# Shaping a minibinder against a DUF3617 protein

The target is a DUF3617 family protein from Comamonadaceae, possibly a single domain of it. Its binding site is built largely from loops, with a hydrophobic patch bordered by polar and mostly positively charged side chains.

Target: MRAPSFSASGLFLLAALTLAGFSPSAQAARPGAFEVTETKSAIGNKPAKPPRVKNRCFVKEQVDKDGFLYPDQLLSQQFKQCRITQSQLVNKNRKEWTVQCGSMLTAEAHQVNAGANFQLHIDARLLGGAMKQTIDYSAKALKRACVEEDSRLE

Starting binder, 87 residues: NLEAVENIIQGILAEQTELYAQLRAAKSKATRKILRDQIYAKLAELKVAFAEYKKLSTNEEMIEFLEELIAMQDPYLEQKAAEDAAQ

Modelled complex:
Amino acid sequence: MRAPSFSASGLFLLAALTLAGFSPSAQAARPGAFEVTETKSAIGNKPAKPPRVKNRCFVKEQVDKDGFLYPDQLLSQQFKQCRITQSQLVNKNRKEWTVQCGSMLTAEAHQVNAGANFQLHIDARLLGGAMKQTIDYSAKALKRACVEEDSRLE
Amino acid sequence: NLEAVENIIQGILAEQTELYAQLRAAKSKATRKILRDQIYAKLAELKVAFAEYKKLSTNEEMIEFLEELIAMQDPYLEQKAAEDAAQ
């Protein structure tokens, strides 16, 4: 019976190497307060609208398990019956979706996380594709907790 | 109430979405004119419902979106009519 002495040493060294490999340094979007710059294309032939800056509060229920904002919850501020129809995690910092809001809107969205900051791009097809709009959100994490004045999703 | 007006608007937008899809697929100028007239009729209903929505709603993003969507439909339909007239 010679099992106890050699196996433990080898497994201990391998366990130490695996622990060192799991220290995350980059972080996805977190709940909290953000300065959000919204840029929308015009619908149809109108000139593009100037960017709008708004402070927003996102809560944990609005962030998915991979650290991305749910784009259907964001779109539900304006549209009814929004649901994600496809999703794909491309890498730890990029996720892509297709969203359907009733029959009126189909959207393709992608989000890129950079630390606590993120960018969300939405290509919306409106009225069966008769009209199109692009929407870009650029979000910078604020170094404070949410306050009452911060805009909230329902 | 607000929810009732929202449901009316959703219904009108769903019907317009179908009419626009039919307009895109239509093969004849006569059919396209009928479809444009039907879309104008729904646009008139949408304008009425939107006026009520603005009185009841505090959702600034949705108000702005509906304003743009309504405002863009007239020039879009005029362009489509002009395309038919030029053929």
């Amino acid at each position: 019976m010679r099992a106890p002495s050699f196996s433990a040493s080898g497994l201990f060294l391998l366990a130490a190497l695996t622990l060192a490999g799991f220290s995350p340094s980059a972080q996805a979007a977190r709940p909290g307060a953000f300065e959000v710059t919204e840029t929308k294309s015009a619908i149809g032939n109108k000139p593009a609208k100037p960017p709008r800056v708004k402070n927003r509060c996102f809560v944990k229920e609005q962030v998915d398990k991979d650290g991305f904002l749910y784009p259907d919850q964001l779109l539900s501020q304006q549209f009814k019956q929004c649901r994600i129809t496809q999703s794909q995690l491309v890498n730890k910092n990029r996720k892509e979706w297709t969203v359907q809001c009733g029959s009126m809107l189909t959207a393709e969205a992608h989000q890129v996380n950079a630390g606590a900051n993120f960018q969300l791009h939405i290509d919306a097809r409106l009225l069966g594709g008769a009209m199109k709009q692009t929407i870009d959100y650029s979000a910078k994490a604020l170094k404070r907790a949410c306050v009452e004045e911060d805009s909230r999703l329902e | 109430n607000l929810e009732a007006v929202e449901n009316i608007i959703q219904g009108i937008l769903a019907e317009q979405t179908e009419l626009y899809a039919q307009l895109r697929a239509a093969k004849s100028k006569a059919t396209r004119k009928i479809l444009r007239d039907q879309i104008y009729a729904k646009l008139a209903e949408l304008k009425v419902a939107f006026a009520e929505y603005k009185k009841l709603s505090t959702n600034e993003e949705m108000i702005e979106f509906l304003e743009e969507l309504i405002a863009m439909q007239d020039p879009y339909l005029e362009q489509k009519a002009a395309e038919d007239a030029a053929q």

The binder's helices 1 and 3 cover the patch, which includes target Ile43, Phe79, Met104, Leu126, Leu127 and Met131. Every structure and binding outcome here is computed, not measured. Each variant is built on and compared with the incumbent, the best design so far.

## The polar rim and the aromatic contacts

What does E61H do in helix 3?

Prediction: Computed binding is about the same. Binder Glu61 forms salt bridges with target Lys54 and Arg56 but sits near the target's like-charged Glu38. Histidine instead rests against target Gln77 and Gln78, so lost attraction and relieved repulsion may cancel out.

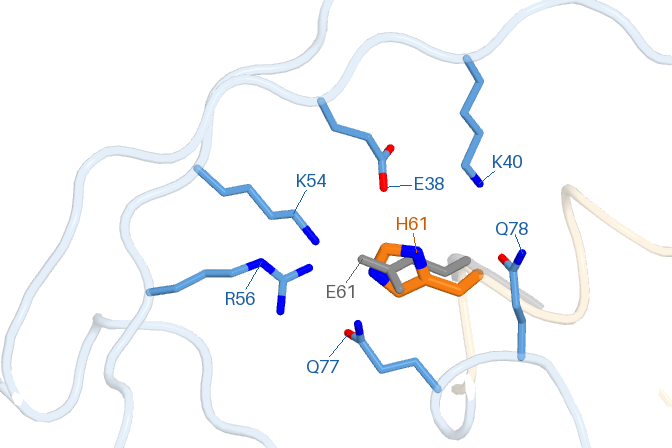
E61H, with the old side chain gray, the new one orange and target residues blue, including Glu38, Lys54, Arg56 and Gln78. These views use one predicted model apiece and draw its polar contacts as dashes; a bond that most other predictions lack is treated as absent in the text.

How does Y20V fare in helix 1?

Prediction: This variant is a poorer predicted binder. Binder Tyr20 lies against target Leu127 and Ala130, whereas valine reaches Leu127 and Gly128. Helix 3 also loses contacts, and the smaller side chain probably covers this loop less well.

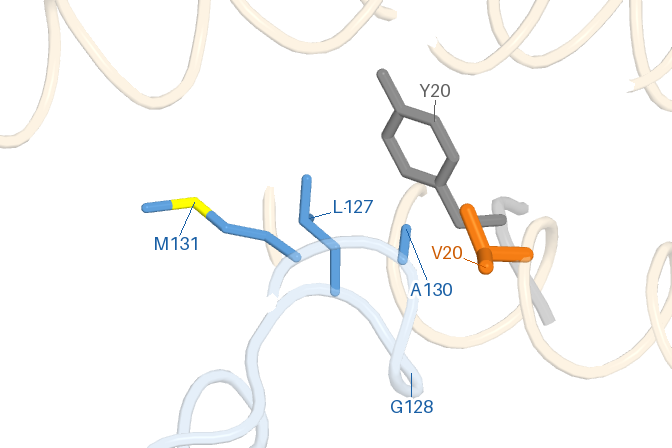
Y20V beside target Leu127, Gly128, Ala130 and Met131.

What happens when F65Y adds a hydroxyl to helix 3?

Prediction: Modelled binding is weaker. Binder Phe65 nestles among target Ile43, Phe79, Met104 and Leu126, while tyrosine meets only Gln78 and Phe79. A hydroxyl is likely costly to bury in such greasy surroundings.

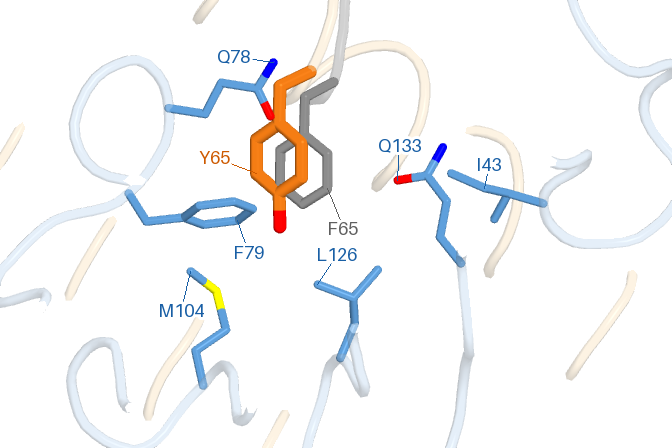
F65Y with target Ile43, Gln78, Phe79, Met104 and Leu126.

What comes of the pair Q10I/E61Q?

Prediction: The pair gives a better predicted binder and becomes the incumbent. In helix 1, Ile10 keeps glutamine's contact with target Lys80, perhaps suiting its hydrocarbon stem better. Binder Gln61 stays against target Gln78, shedding both the salt bridges and the repulsion. Neither mutation can be credited alone.

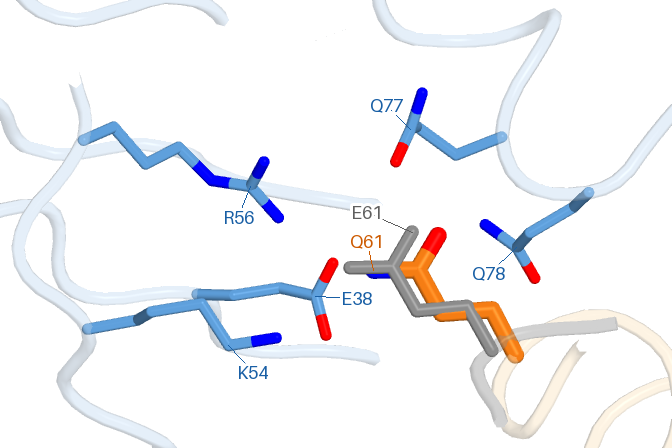
E61Q near target Glu38, Lys54, Arg56, Gln77 and Gln78.

How does helix 1 respond to Y20P?

Prediction: Expected binding is far weaker. Proline loses tyrosine's hold on target Leu127 and Ala130 and finds no lasting replacement. The binder shifts, parting its Glu6 and Ile10 from target Lys80. Lacking a backbone hydrogen-bond donor, proline probably also distorts the helix.

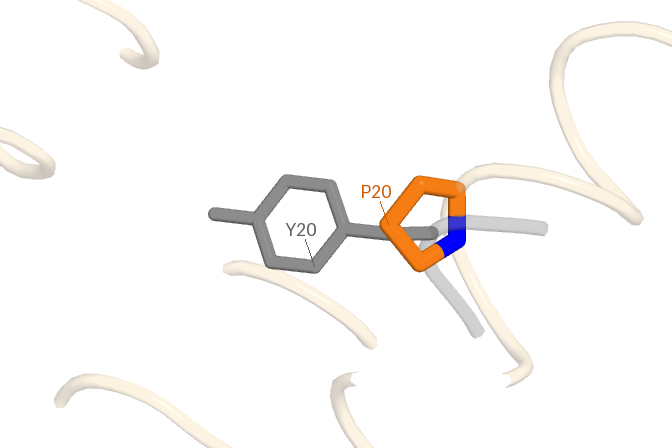
Y20P, with the old binder overlaid on the new pose.

## The approach to helix 3 and the neighboring helix

What does N59L change in the loop before helix 3?

Prediction: It makes a much poorer predicted binder. Binder Asn59 hydrogen-bonds to the backbone of target Gln77, which leucine's side chain cannot do. That bond may position the loop, though the variant cannot be placed reliably enough to read its contacts.

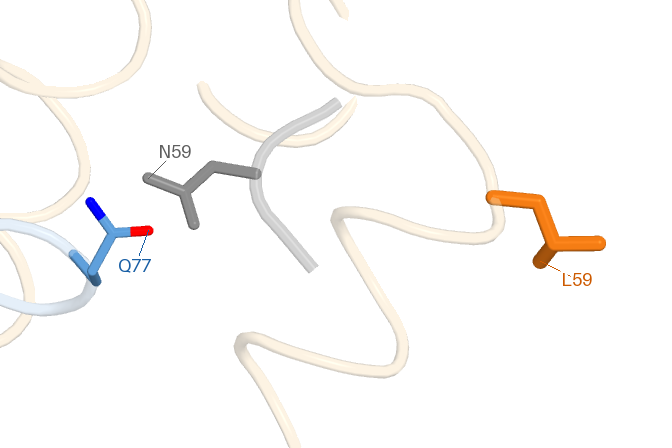
N59L overlaid on the earlier design's pose, beside target Gln77.

Where does Q61Y leave the design?

Prediction: Modelled binding is essentially unchanged, so Gln61 stays. Tyrosine keeps the contact with target Gln78 and adds Arg52 and Gln77. Touching more of this polar rim apparently brings little benefit.

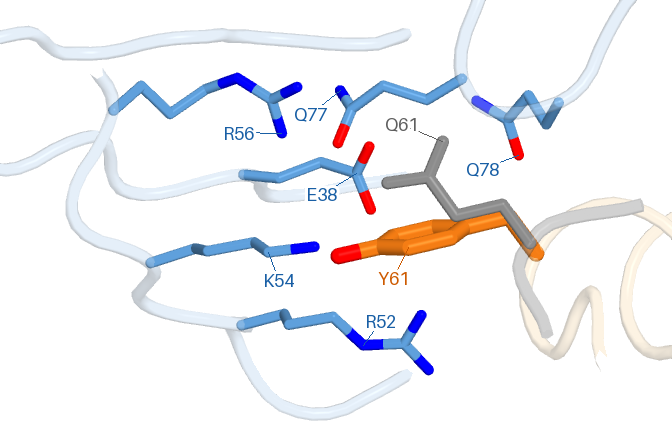
Q61Y with target Arg52, Gln77 and Gln78.

What about Y20W/M62N, one mutation in each interface helix?

Prediction: Together they weaken predicted binding. Binder Trp20 adds target Met131 to tyrosine's contacts, while binder Asn62 keeps methionine's contact with target Phe79 but loses Gln78. The binder moves, breaking its Glu6 salt bridge and Asn59 hydrogen bond. Either mutation could be responsible.

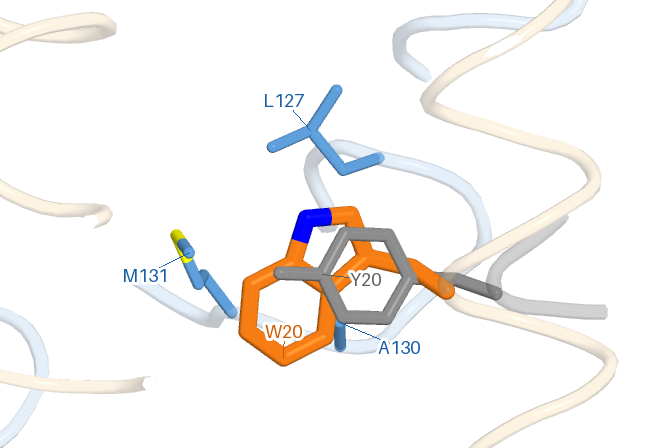
Y20W beside target Leu127, Ala130 and Met131.

What follows when M62G removes a side chain?

Prediction: Computed binding is stronger, making this the new incumbent. Binder Met62 leans on target Gln78 and Phe79, whereas glycine only grazes Gln77 and Gln78. Meanwhile, binder Ile10 reaches target Gln81 and binder Phe65 regains target Met104. Removing bulk may let these neighbors settle closer.

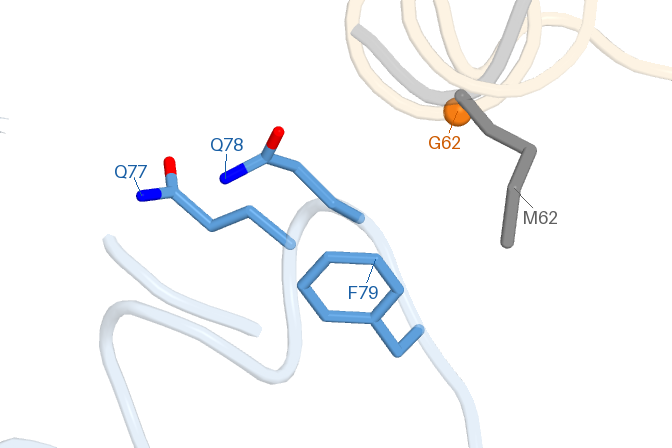
M62G near target Gln77, Gln78 and Phe79.

## The hydrophobic center

How does L69Q play out in helix 3?

Prediction: The result is a far poorer predicted binder. Binder Leu69 touches target Leu126 and Leu127, but glutamine retains only Leu126. Binder Phe65 and Glu68 also lose interactions with target Ile43. A polar amide seems ill suited to this nonpolar surface.

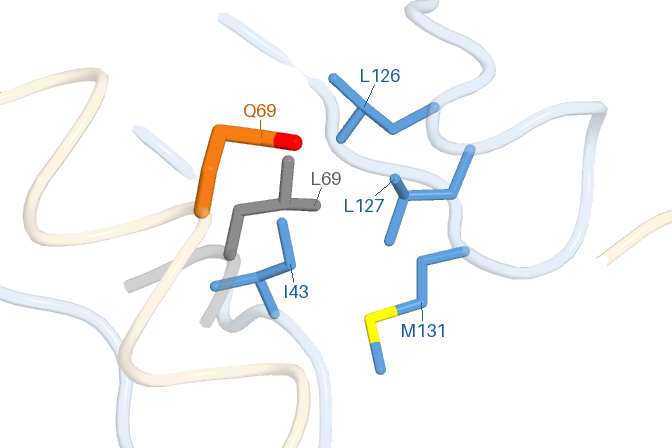
L69Q among target Ile43, Leu126, Leu127 and Met131.

What does exchanging rings with F65H do?

Prediction: Modelled binding weakens sharply. Like tyrosine, histidine contacts target Gln78 and Phe79, giving up Ile43, Met104 and Leu126. Both results suggest that this pocket prefers a ring without polar atoms.

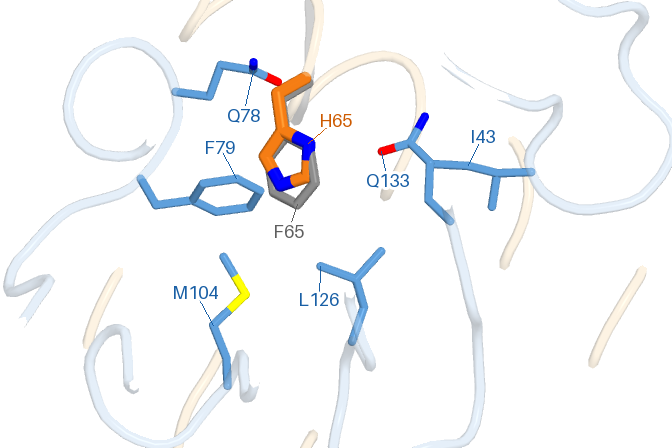
F65H with target Ile43, Gln78, Phe79, Met104 and Leu126.

How does E6Q/L69F compare?

Prediction: Its computed binding is far weaker. Binder Gln6 lacks the charge for a salt bridge to target Lys80, and binder Phe69 may crowd target Leu126 and Leu127, where leucine fitted. No dependable binding arrangement emerges, so both explanations remain tentative.

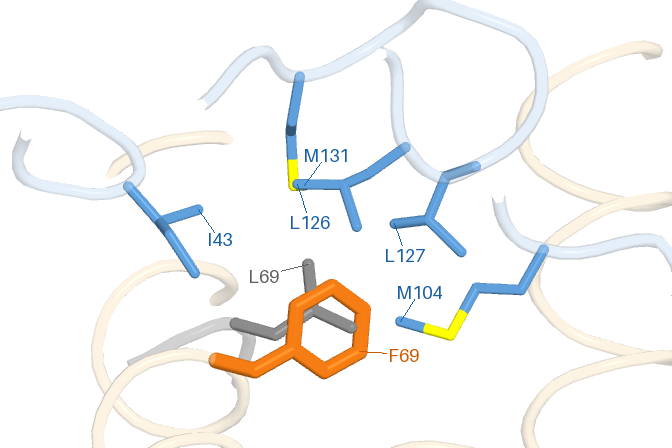
L69F with target Ile43, Met104, Leu126, Leu127 and Met131.

And the combination R24Y/L69R?

Prediction: This is a much poorer predicted binder. In helix 1, Tyr24 trades arginine's hydrogen bond to the target Gly128 backbone for bonds to Gly129 and Ala130. Binder Arg69 bonds to the target Met104 backbone and keeps Leu127 but leaves Leu126. Burying a charge is a plausible cost, although the two mutations are not separated.

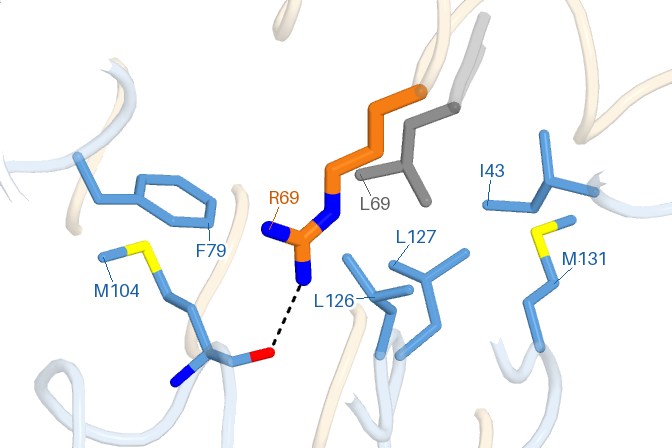
L69R amid target Met104, Leu126 and Leu127.

## The flanks of the patch

What is the effect of T17V in helix 1?

Prediction: Expected binding drops steeply. Valine, similar in size to threonine, keeps target Leu127 and adds Met104, so local contacts do not explain the result. Helix 3 loses interactions with target Ile43 and Met131, which may reflect a subtly altered fit.

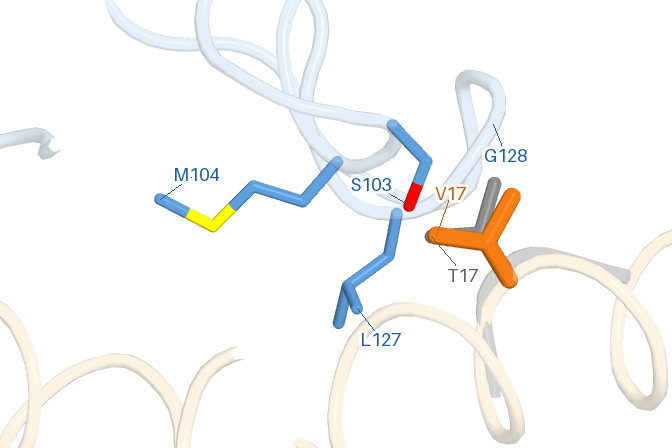
T17V beside target Ser103, Met104, Leu127 and Gly128.

What does M72A do in helix 3?

Prediction: It yields a better predicted binder, which takes over as incumbent. Alanine keeps methionine's contacts with target Ile43 and Met131 and drops Gly44, while binder Glu64 loses its salt bridge to target Lys49. These losses do not explain the gain, but a compact, helix-favoring residue may fit more easily here.

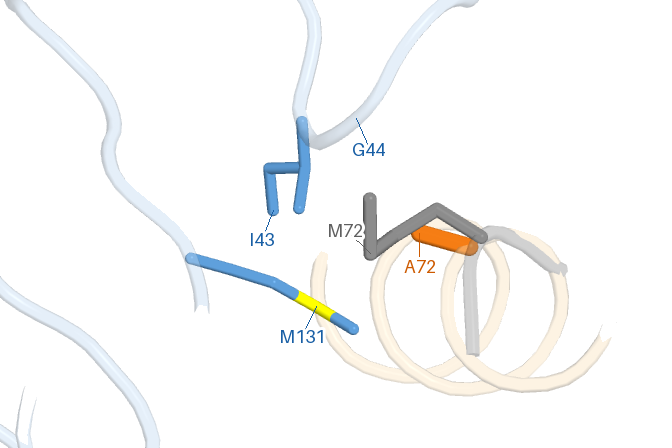
M72A with target Ile43, Gly44 and Met131.

What results from Q16W/E68M?

Prediction: Modelled binding is much weaker. In helix 1, Trp16 presses against target Leu127, which glutamine only skimmed. Binder Met68 still touches target Ile43 and Lys49 but forfeits glutamate's hydrogen bond to the Ile43 backbone and its salt bridge to Lys49. Those losses may matter, though tryptophan's bulk could also contribute.

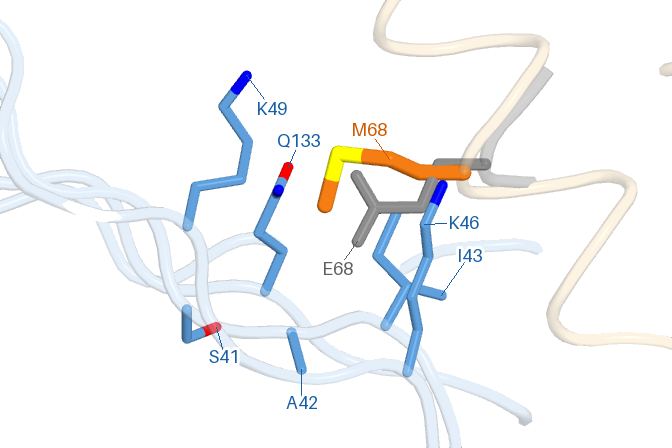
E68M near target Ile43, Lys46 and Lys49.

## The whole interface

The best design carries Q10I/E61Q/M62G/M72A. It is a far better predicted binder than the start, with a confidently modelled interface.

Final sequence: NLEAVENIIIGILAEQTELYAQLRAAKSKATRKILRDQIYAKLAELKVAFAEYKKLSTNEQGIEFLEELIAAQDPYLEQKAAEDAAQ

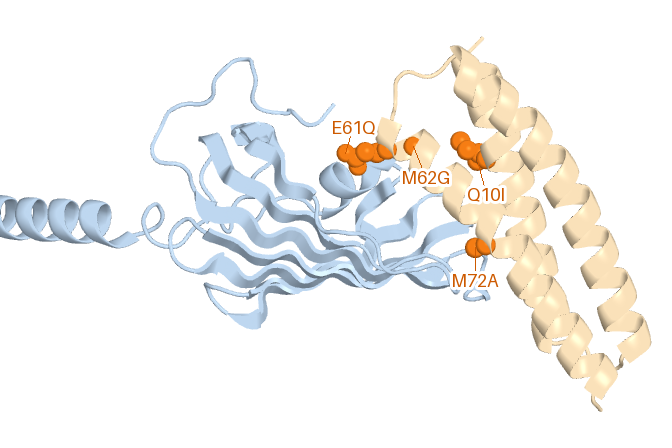
The final complex, with the target pale blue, the binder pale orange and side chains that differ from the start as orange spheres.

The predictions favor a nonpolar center, with binder Phe65 and Leu69 covering target Ile43, Phe79, Met104, Leu126 and Leu127. In helix 1, they favor Thr17 over valine and the broad ring of Tyr20 against target Leu127 and Ala130.

Around that center, the preferred design keeps specific polar links: binder Asn59 to the target Gln77 backbone and, on evidence from paired mutations only, binder Glu6 and Glu68 to target Lys80 and Lys49, respectively. Small residues are favored at binder positions 62 and 72. Ile10 and Gln61 are favored as a pair, although position 61 tolerates varied side chains.

The changes to avoid, according to the predictions, are polar groups at binder positions 65 and 69, valine or proline at 20, and a hydrophobic leucine in place of Asn59.